Editing a minibinder against a lactococcin 972 family bacteriocin

A tryptophan on the face of a β-sheet was the most distinctive residue of this site. It belonged to the target, a lactococcin 972 family bacteriocin from Streptomycetaceae, against which an 89-residue minibinder was edited. Every structure and outcome here came from modelling the interface, and none was measured.

Target sequence: MAAASLAGISVVGISGTAHAGTTGSVSISVPGCIGHLNLAPNWAYGHLDSYTTTCWLTVFDRNDQTGKVSSQTISYGPGGSGDTGQFYHDSVVHAVAMAISNGSQSNDTAWYH

Starting binder: ENLKELEKYLKENYNLLSAQAEVIKEDKGYFIKILLVGKGESRPKLFVFPITEKDAEWLKKNLKGKNDKEVVEVLREFVERKLEELANQ

Modelled complex:
Amino acid sequence: MAAASLAGISVVGISGTAHAGTTGSVSISVPGCIGHLNLAPNWAYGHLDSYTTTCWLTVFDRNDQTGKVSSQTISYGPGGSGDTGQFYHDSVVHAVAMAISNGSQSNDTAWYH
Amino acid sequence: ENLKELEKYLKENYNLLSAQAEVIKEDKGYFIKILLVGKGESRPKLFVFPITEKDAEWLKKNLKGKNDKEVVEVLREFVERKLEELANQ
């Protein structure tokens, strides 16, 4: 039993100009792990499904005005699953991306505004 | 402390926007987590790799008697080798 539920990173203090970003869901996998980057107009989060091994998932937020990068990594053992906290994104300043690993292989997404 | 110097090295040597390194303890042993974010639109990377018994022996041997600066150099060599191995998979 190796379930880890990390408290999400709250999106605090992000500038309130609403430029709707990309929406949808992007999925990537490595053996034993599937990650989903779920995109709403101004926020995003990751979902990790771990099947046969321990898996790690990181959601990244990049502020293109300042160069600051924020991230959260979650992990689950076999059979576990869960979500990251929410990250702000928009079409102009904040991009998001995701990466996953099973401890030997990794995969990642592009950046999405 | 030594991981912070490794992060600075990785960021500067590979011209990255951000680099983070952390040792993770799991039931099966220790792992190293590396987060790399390049400048521009390159995809971010998450690498997690185990510290094997051979890795631990190599690190112990090469870290013995080293001052803080030398320790950072040994850790840089170790991580760079592992990252190269993962990139070739």

In the starting model, target Trp56 met binder Glu26, Phe31, Leu46 and Val48. Further across the sheet, binder Leu35, Val37 and Pro44 gathered around target Phe60, while a binder loop reached target Arg62, Asp108 and Trp111. Each variant was made from the best design so far, called the reference, and compared with it.

1. Ile32Leu changed a residue in the binder's second strand that had no lasting contact with the target. The predicted verdict was essentially unchanged binding, and the starting design remained the reference. Leucine made no contact either, so exchanging these similar hydrophobic side chains probably mattered little to the interface.

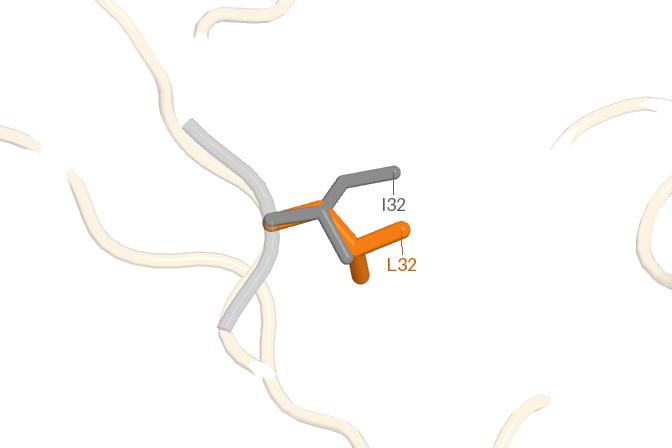
Ile32Leu is shown with the old side chain gray and the new one orange; target residues, blue in the close-ups, are too distant to appear here. These views use one predicted model apiece and draw its polar contacts as dashes; the text goes by what most predictions agree on, which may be fewer bonds.

2. Ser18Lys replaced a small first-strand residue that rested on target Val69. The prediction placed this variant below the reference. Lysine still touched Val69, and elsewhere binder Arg43 gained a salt bridge to target Asp108. The contacts did not explain the loss, though a long, charged side chain may have been a poor neighbour for valine.

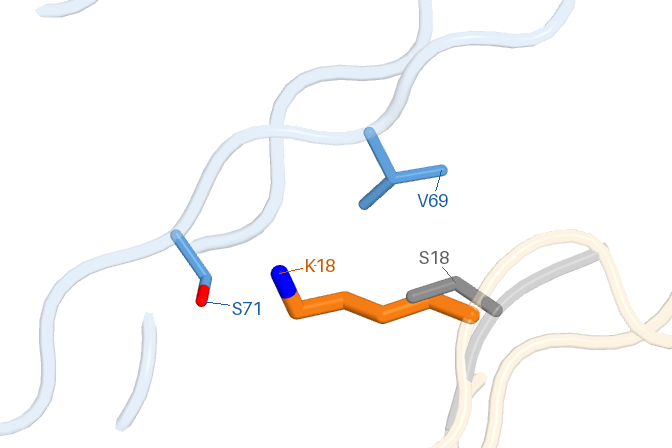
Ser18Lys is shown with target Val69 and Ser71.

3. Leu86Ala shortened a residue in the third helix that lay against target Ser104. After the edit, predicted affinity was higher, and this variant became the reference. Alanine had no steady contact with the target. Possibly the leucine had crowded the polar loop or shielded the serine from water without offering a hydrogen bond in return.

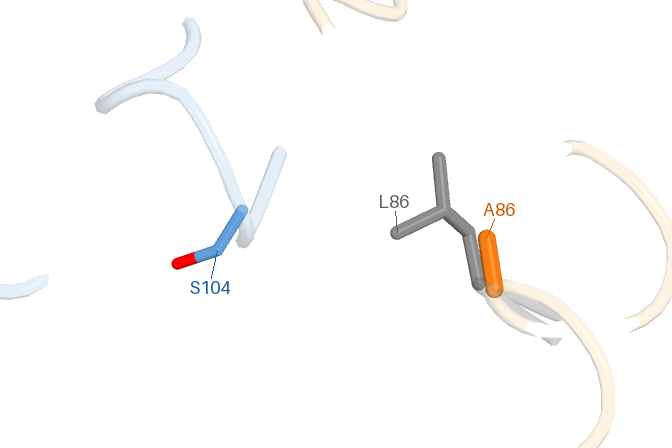
Leu86Ala is shown with target Ser104.

4. Phe49Tyr added a hydroxyl to a third-strand ring that only grazed target Gly103. Of the two designs, the reference was the better predicted binder. Tyrosine pressed against target Ser104, the residue that Leu86Ala had released. Together, the two results suggested that bulk against this loop was unwelcome.

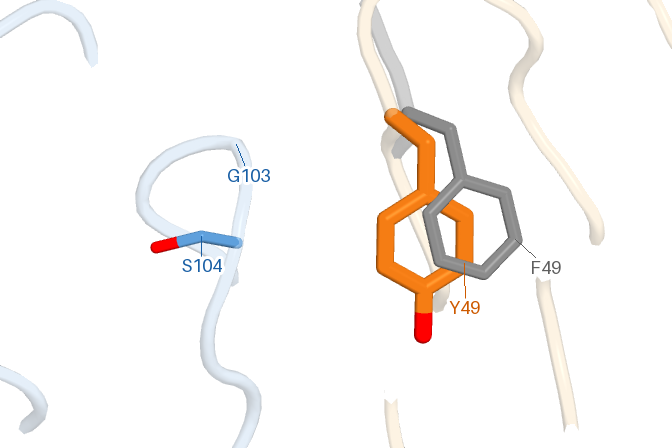
Phe49Tyr is shown with target Gly103 and Ser104.

5. Lys33Met removed the charge from a second-strand residue that both leaned on target Thr73 and hydrogen-bonded to it. The edit was predicted to leave binding about the same, and it was not kept. Methionine lost the hydrogen bond but stayed against Thr73, while binder Val48 gained contact with target Gly103. A long nonpolar chain apparently served about as well as the polar one.

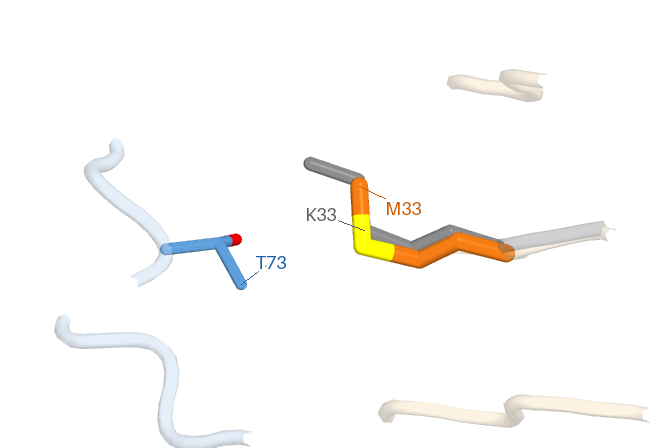
Lys33Met is shown with target Thr73.

6. Ser18Ala, Ser42Glu and Leu63Phe came together. Binder Ser18 had touched target Val69, the loop residue Ser42 had made a backbone hydrogen bond to target Trp111, and Leu63 in the second helix had no steady target contact. The computed verdict was improved binding, and all three edits entered the reference. Each new residue repeated its predecessor's contacts or lack of them, but binder Glu41 no longer sat near the like charge of target Asp64. That relief had also appeared with Ser18Lys, so it did not guarantee a gain. Alanine may have suited the nonpolar Val69, although no single edit could be credited.

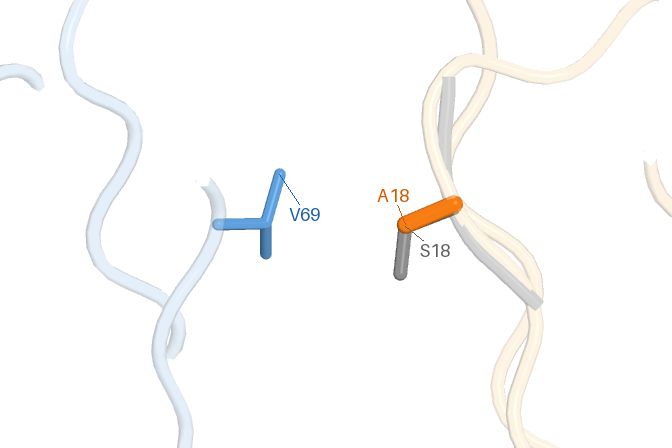
Ser18Ala is shown with target Val69.

7. Leu46Trp enlarged a third-strand residue nestled among target Trp56, Leu57, Ala99, Ile100 and Ser101. Modelling placed the variant far below the reference. No reliable bound arrangement emerged, so its new contacts could not be read. The likely reason was that the broad indole ring did not fit a hollow that leucine already filled.

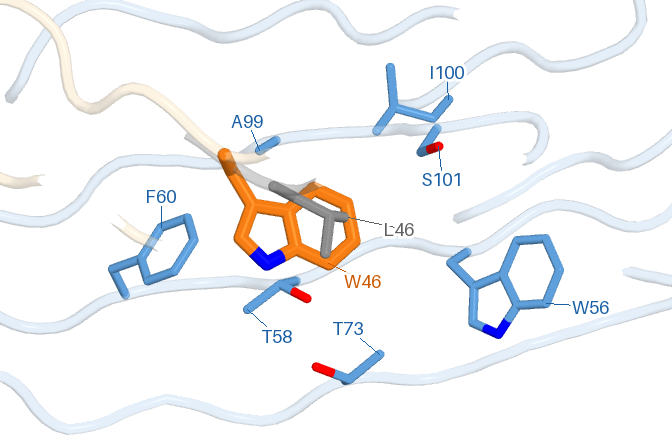
Leu46Trp is shown with target residues including Trp56, Thr58, Ala99, Ile100 and Ser101.

8. Leu35Lys, Pro44Lys and Val48Ile were combined. In the second strand, Leu35 had covered target Thr58 and Phe60; in the loop, Pro44 had met target Phe60, Ala97 and Trp111; and in the third strand, Val48 had touched target Trp56 and Ser101. After these edits, expected affinity was far lower, and the reference stood. The variant could not be placed on the target with confidence. Bringing two lysines onto a largely hydrophobic patch was a plausible cause, since burying charge is costly, but the edits were not tested separately.

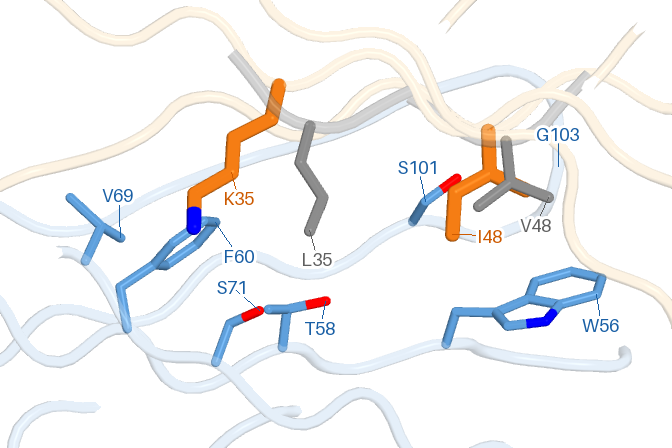
Val48Ile and Leu35Lys are overlaid on the reference's pose, with target residues including Trp56, Thr58, Phe60 and Ser101.

9. Glu41Gly removed a loop side chain that, in the reference, only brushed target Arg62 and Trp111. Neither design was clearly the better predicted binder, so Glu41 stayed. Glycine kept the same faint contacts, while the neighbouring Gly40 lost its backbone hydrogen bond to target Arg62. Both that bond and the glutamate side chain therefore seemed dispensable.

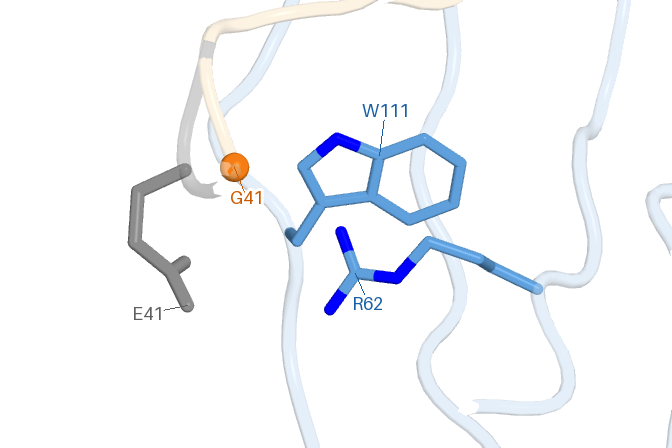
Glu41Gly is shown with target Arg62 and Trp111.

10. Phe47Ser put a small polar residue in place of a third-strand ring that scarcely reached target Ser106. Against the reference, it was predicted to make a poorer binder and was dropped. Serine had no lasting target contact. So faint a contact hardly explained the loss, and the phenylalanine may instead have supported the binder's own fold, steadying the strand that carried Leu46.

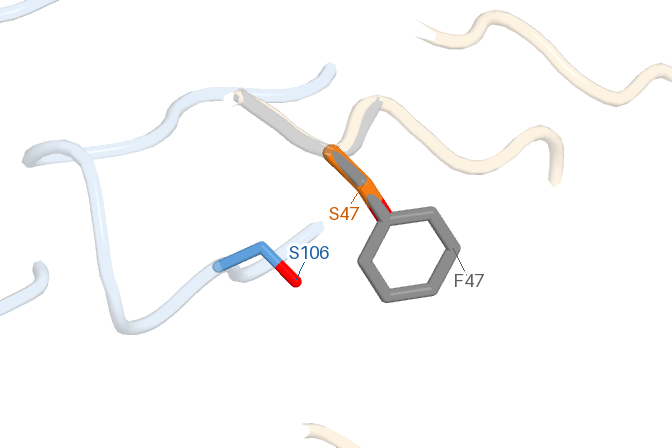
Phe47Ser is shown with target Ser106.

11. Glu26Thr, Phe31Arg and Pro50Ser altered the first, second and third strands respectively. Binder Glu26 and Phe31 had both rested on target Trp56, Glu26 had also hydrogen-bonded to target Ser75, and Pro50 had skimmed target Gly103. The modelled verdict was reduced binding, and none of the edits was kept. Arg31 still lay against Trp56, but Thr26 hardly reached it and lacked the hydrogen bond. Ser50 made no steady contact, and binder Val48 lost touch with target Ser101. Poorer cover of the tryptophan may have been responsible, though the cost could not be assigned to one edit.

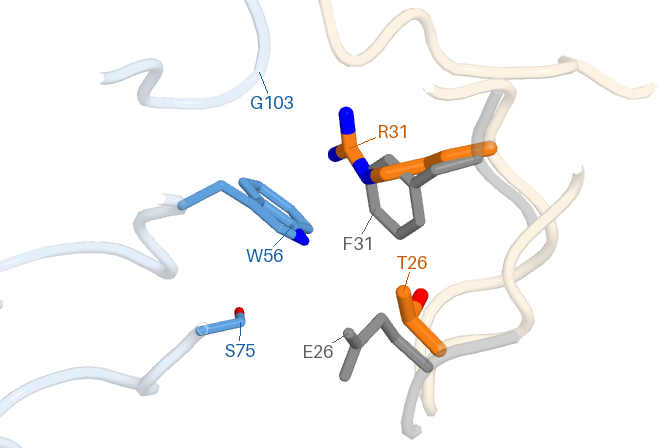
Phe31Arg and Glu26Thr are shown with target Trp56, Ser75 and Gly103.

12. Asn2Pro changed a residue at the start of the first helix that had no steady contact with the target. The prediction placed it above the reference, and it was carried forward. Proline made no contact either, so the interface offered no explanation. Proline often fits the first turn of a helix, and it may have acted indirectly by settling the binder's fold.

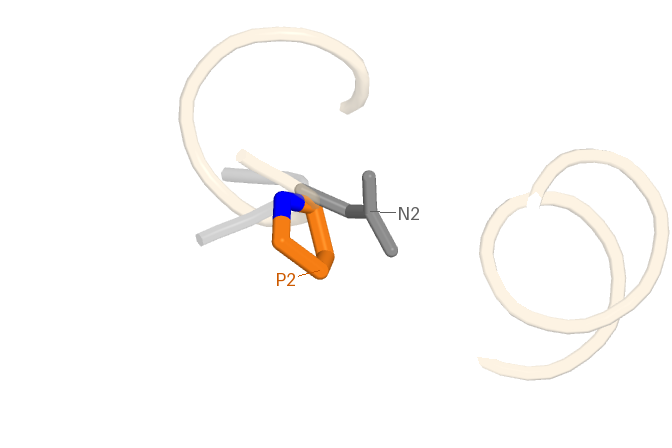
Asn2Pro is shown, with no target residue near enough to be drawn.

13. Val48Ala trimmed the third-strand residue that sat against target Trp56 and Ser101. After the edit, predicted affinity was about the same, and valine was retained. Alanine kept the contact with Trp56 but not with Ser101. Elsewhere, binder Glu26 gained a hydrogen bond to target Ser75 and binder Pro50 settled against target Gly103, small adjustments that may have offset the lost contact.

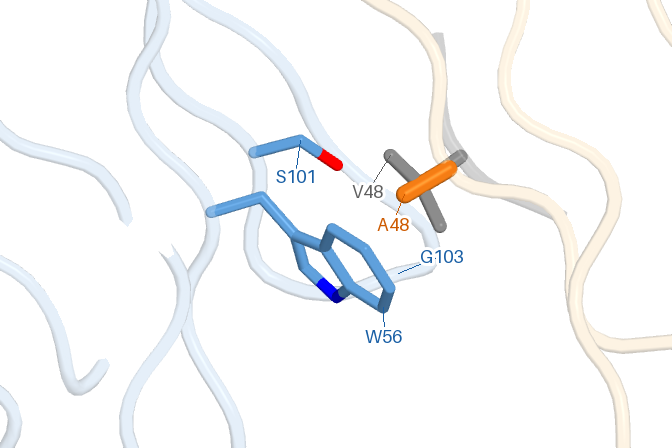
Val48Ala is shown with target Trp56, Ser101 and Gly103.

14. Leu46Glu placed an acid where leucine had met target Trp56, Leu57, Ala99, Ile100 and Ser101 and had made a backbone hydrogen bond to target Ser106. Of the two designs, the reference was by far the better predicted binder. Glutamate still touched Trp56 and Ser101, and it hydrogen-bonded to target Thr58 and the backbone of Ile100. However, it lost the Ser106 bond and the packing against Leu57, Ala99 and Ile100. The new bonds probably could not repay the cost of burying a charge and giving up hydrophobic contact. Taken with Leu46Trp, this suggested that the hollow selected for both size and nonpolar character.

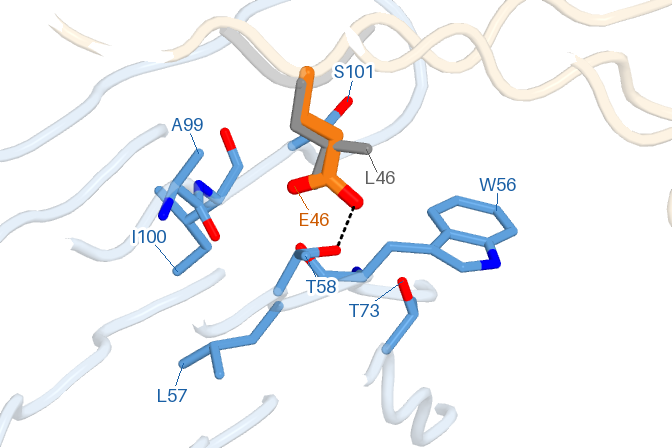
Leu46Glu is shown with target residues including Trp56, Leu57, Thr58, Ala99 and Ile100.

15. Glu42Lys reversed the charge of the loop residue that made a backbone hydrogen bond to target Trp111. It was predicted to leave binding roughly unchanged, so glutamate stayed. Lysine preserved that bond, although binder Leu46 lost its backbone bond to target Ser106. Position 42 seemed to work through its main chain, making negative charge there an unlikely explanation for the gain in variant 6.

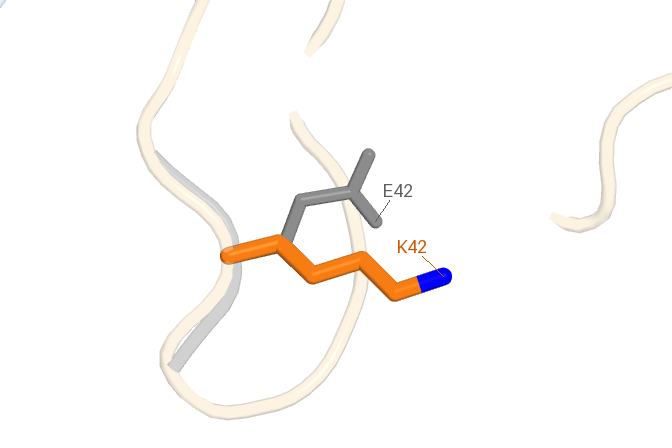
Glu42Lys is shown, with no target residue close enough to appear.

16. Ile24Phe introduced a ring at a first-strand position that only just reached target Trp56. The predicted verdict was much the same binding, and the reference stood. Phenylalanine made fuller contact with Trp56, but binder Glu26 lost its own contact there, and binder Leu46 lost its backbone bond to target Ser106. The edit appeared to trade interactions for no net gain.

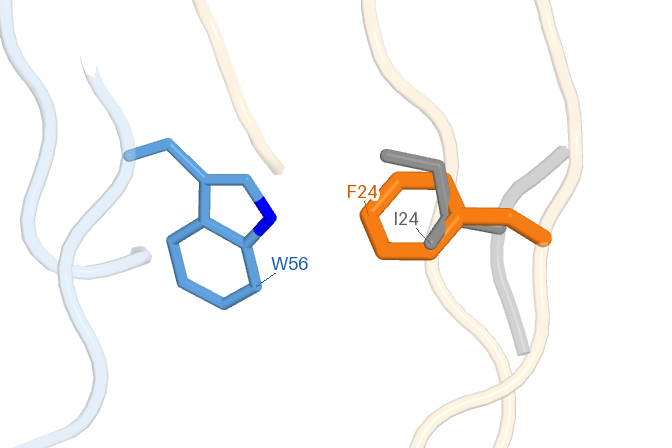
Ile24Phe is shown with target Trp56.

The best design overall was variant 12, which carried Asn2Pro, Ser18Ala, Ser42Glu, Leu63Phe and Leu86Ala. It was predicted to bind far better than the starting design, and its interface was modelled with confidence.

Final binder: EPLKELEKYLKENYNLLAAQAEVIKEDKGYFIKILLVGKGEERPKLFVFPITEKDAEWLKKNFKGKNDKEVVEVLREFVERKLEEAANQ

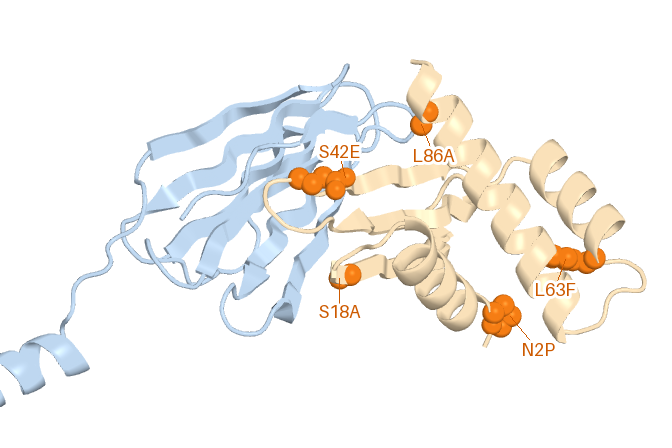
The whole final complex is shown with the target pale blue, the binder pale orange and the side chains that differ from the start as orange spheres.

The predictions favored a binder that laid fitted hydrophobic side chains across the target's sheet. The clearest preference was for leucine at binder position 46, beside target Trp56, Ala99 and Ile100, where both a larger ring and an acid were very costly. Combined edits suggested, less certainly, keeping nonpolar Leu35 and Pro44 over target Phe60, and Glu26 and Phe31 against target Trp56. Binder Leu17, Val37, Arg43 and Lys45, the last salt-bridged to target Asp108, remained in the interface but were never tested.

Around that core, the predictions favored a small residue over lysine at binder position 18, phenylalanine at 47 and 49, and alanine at 86, with proline at 2 helping for no visible reason. Positions 24, 33, 41, 42 and 48 tolerated the single edits tried. The changes they disfavored were charge on the hydrophobic patch, excess size at position 46 and bulk against target Ser104.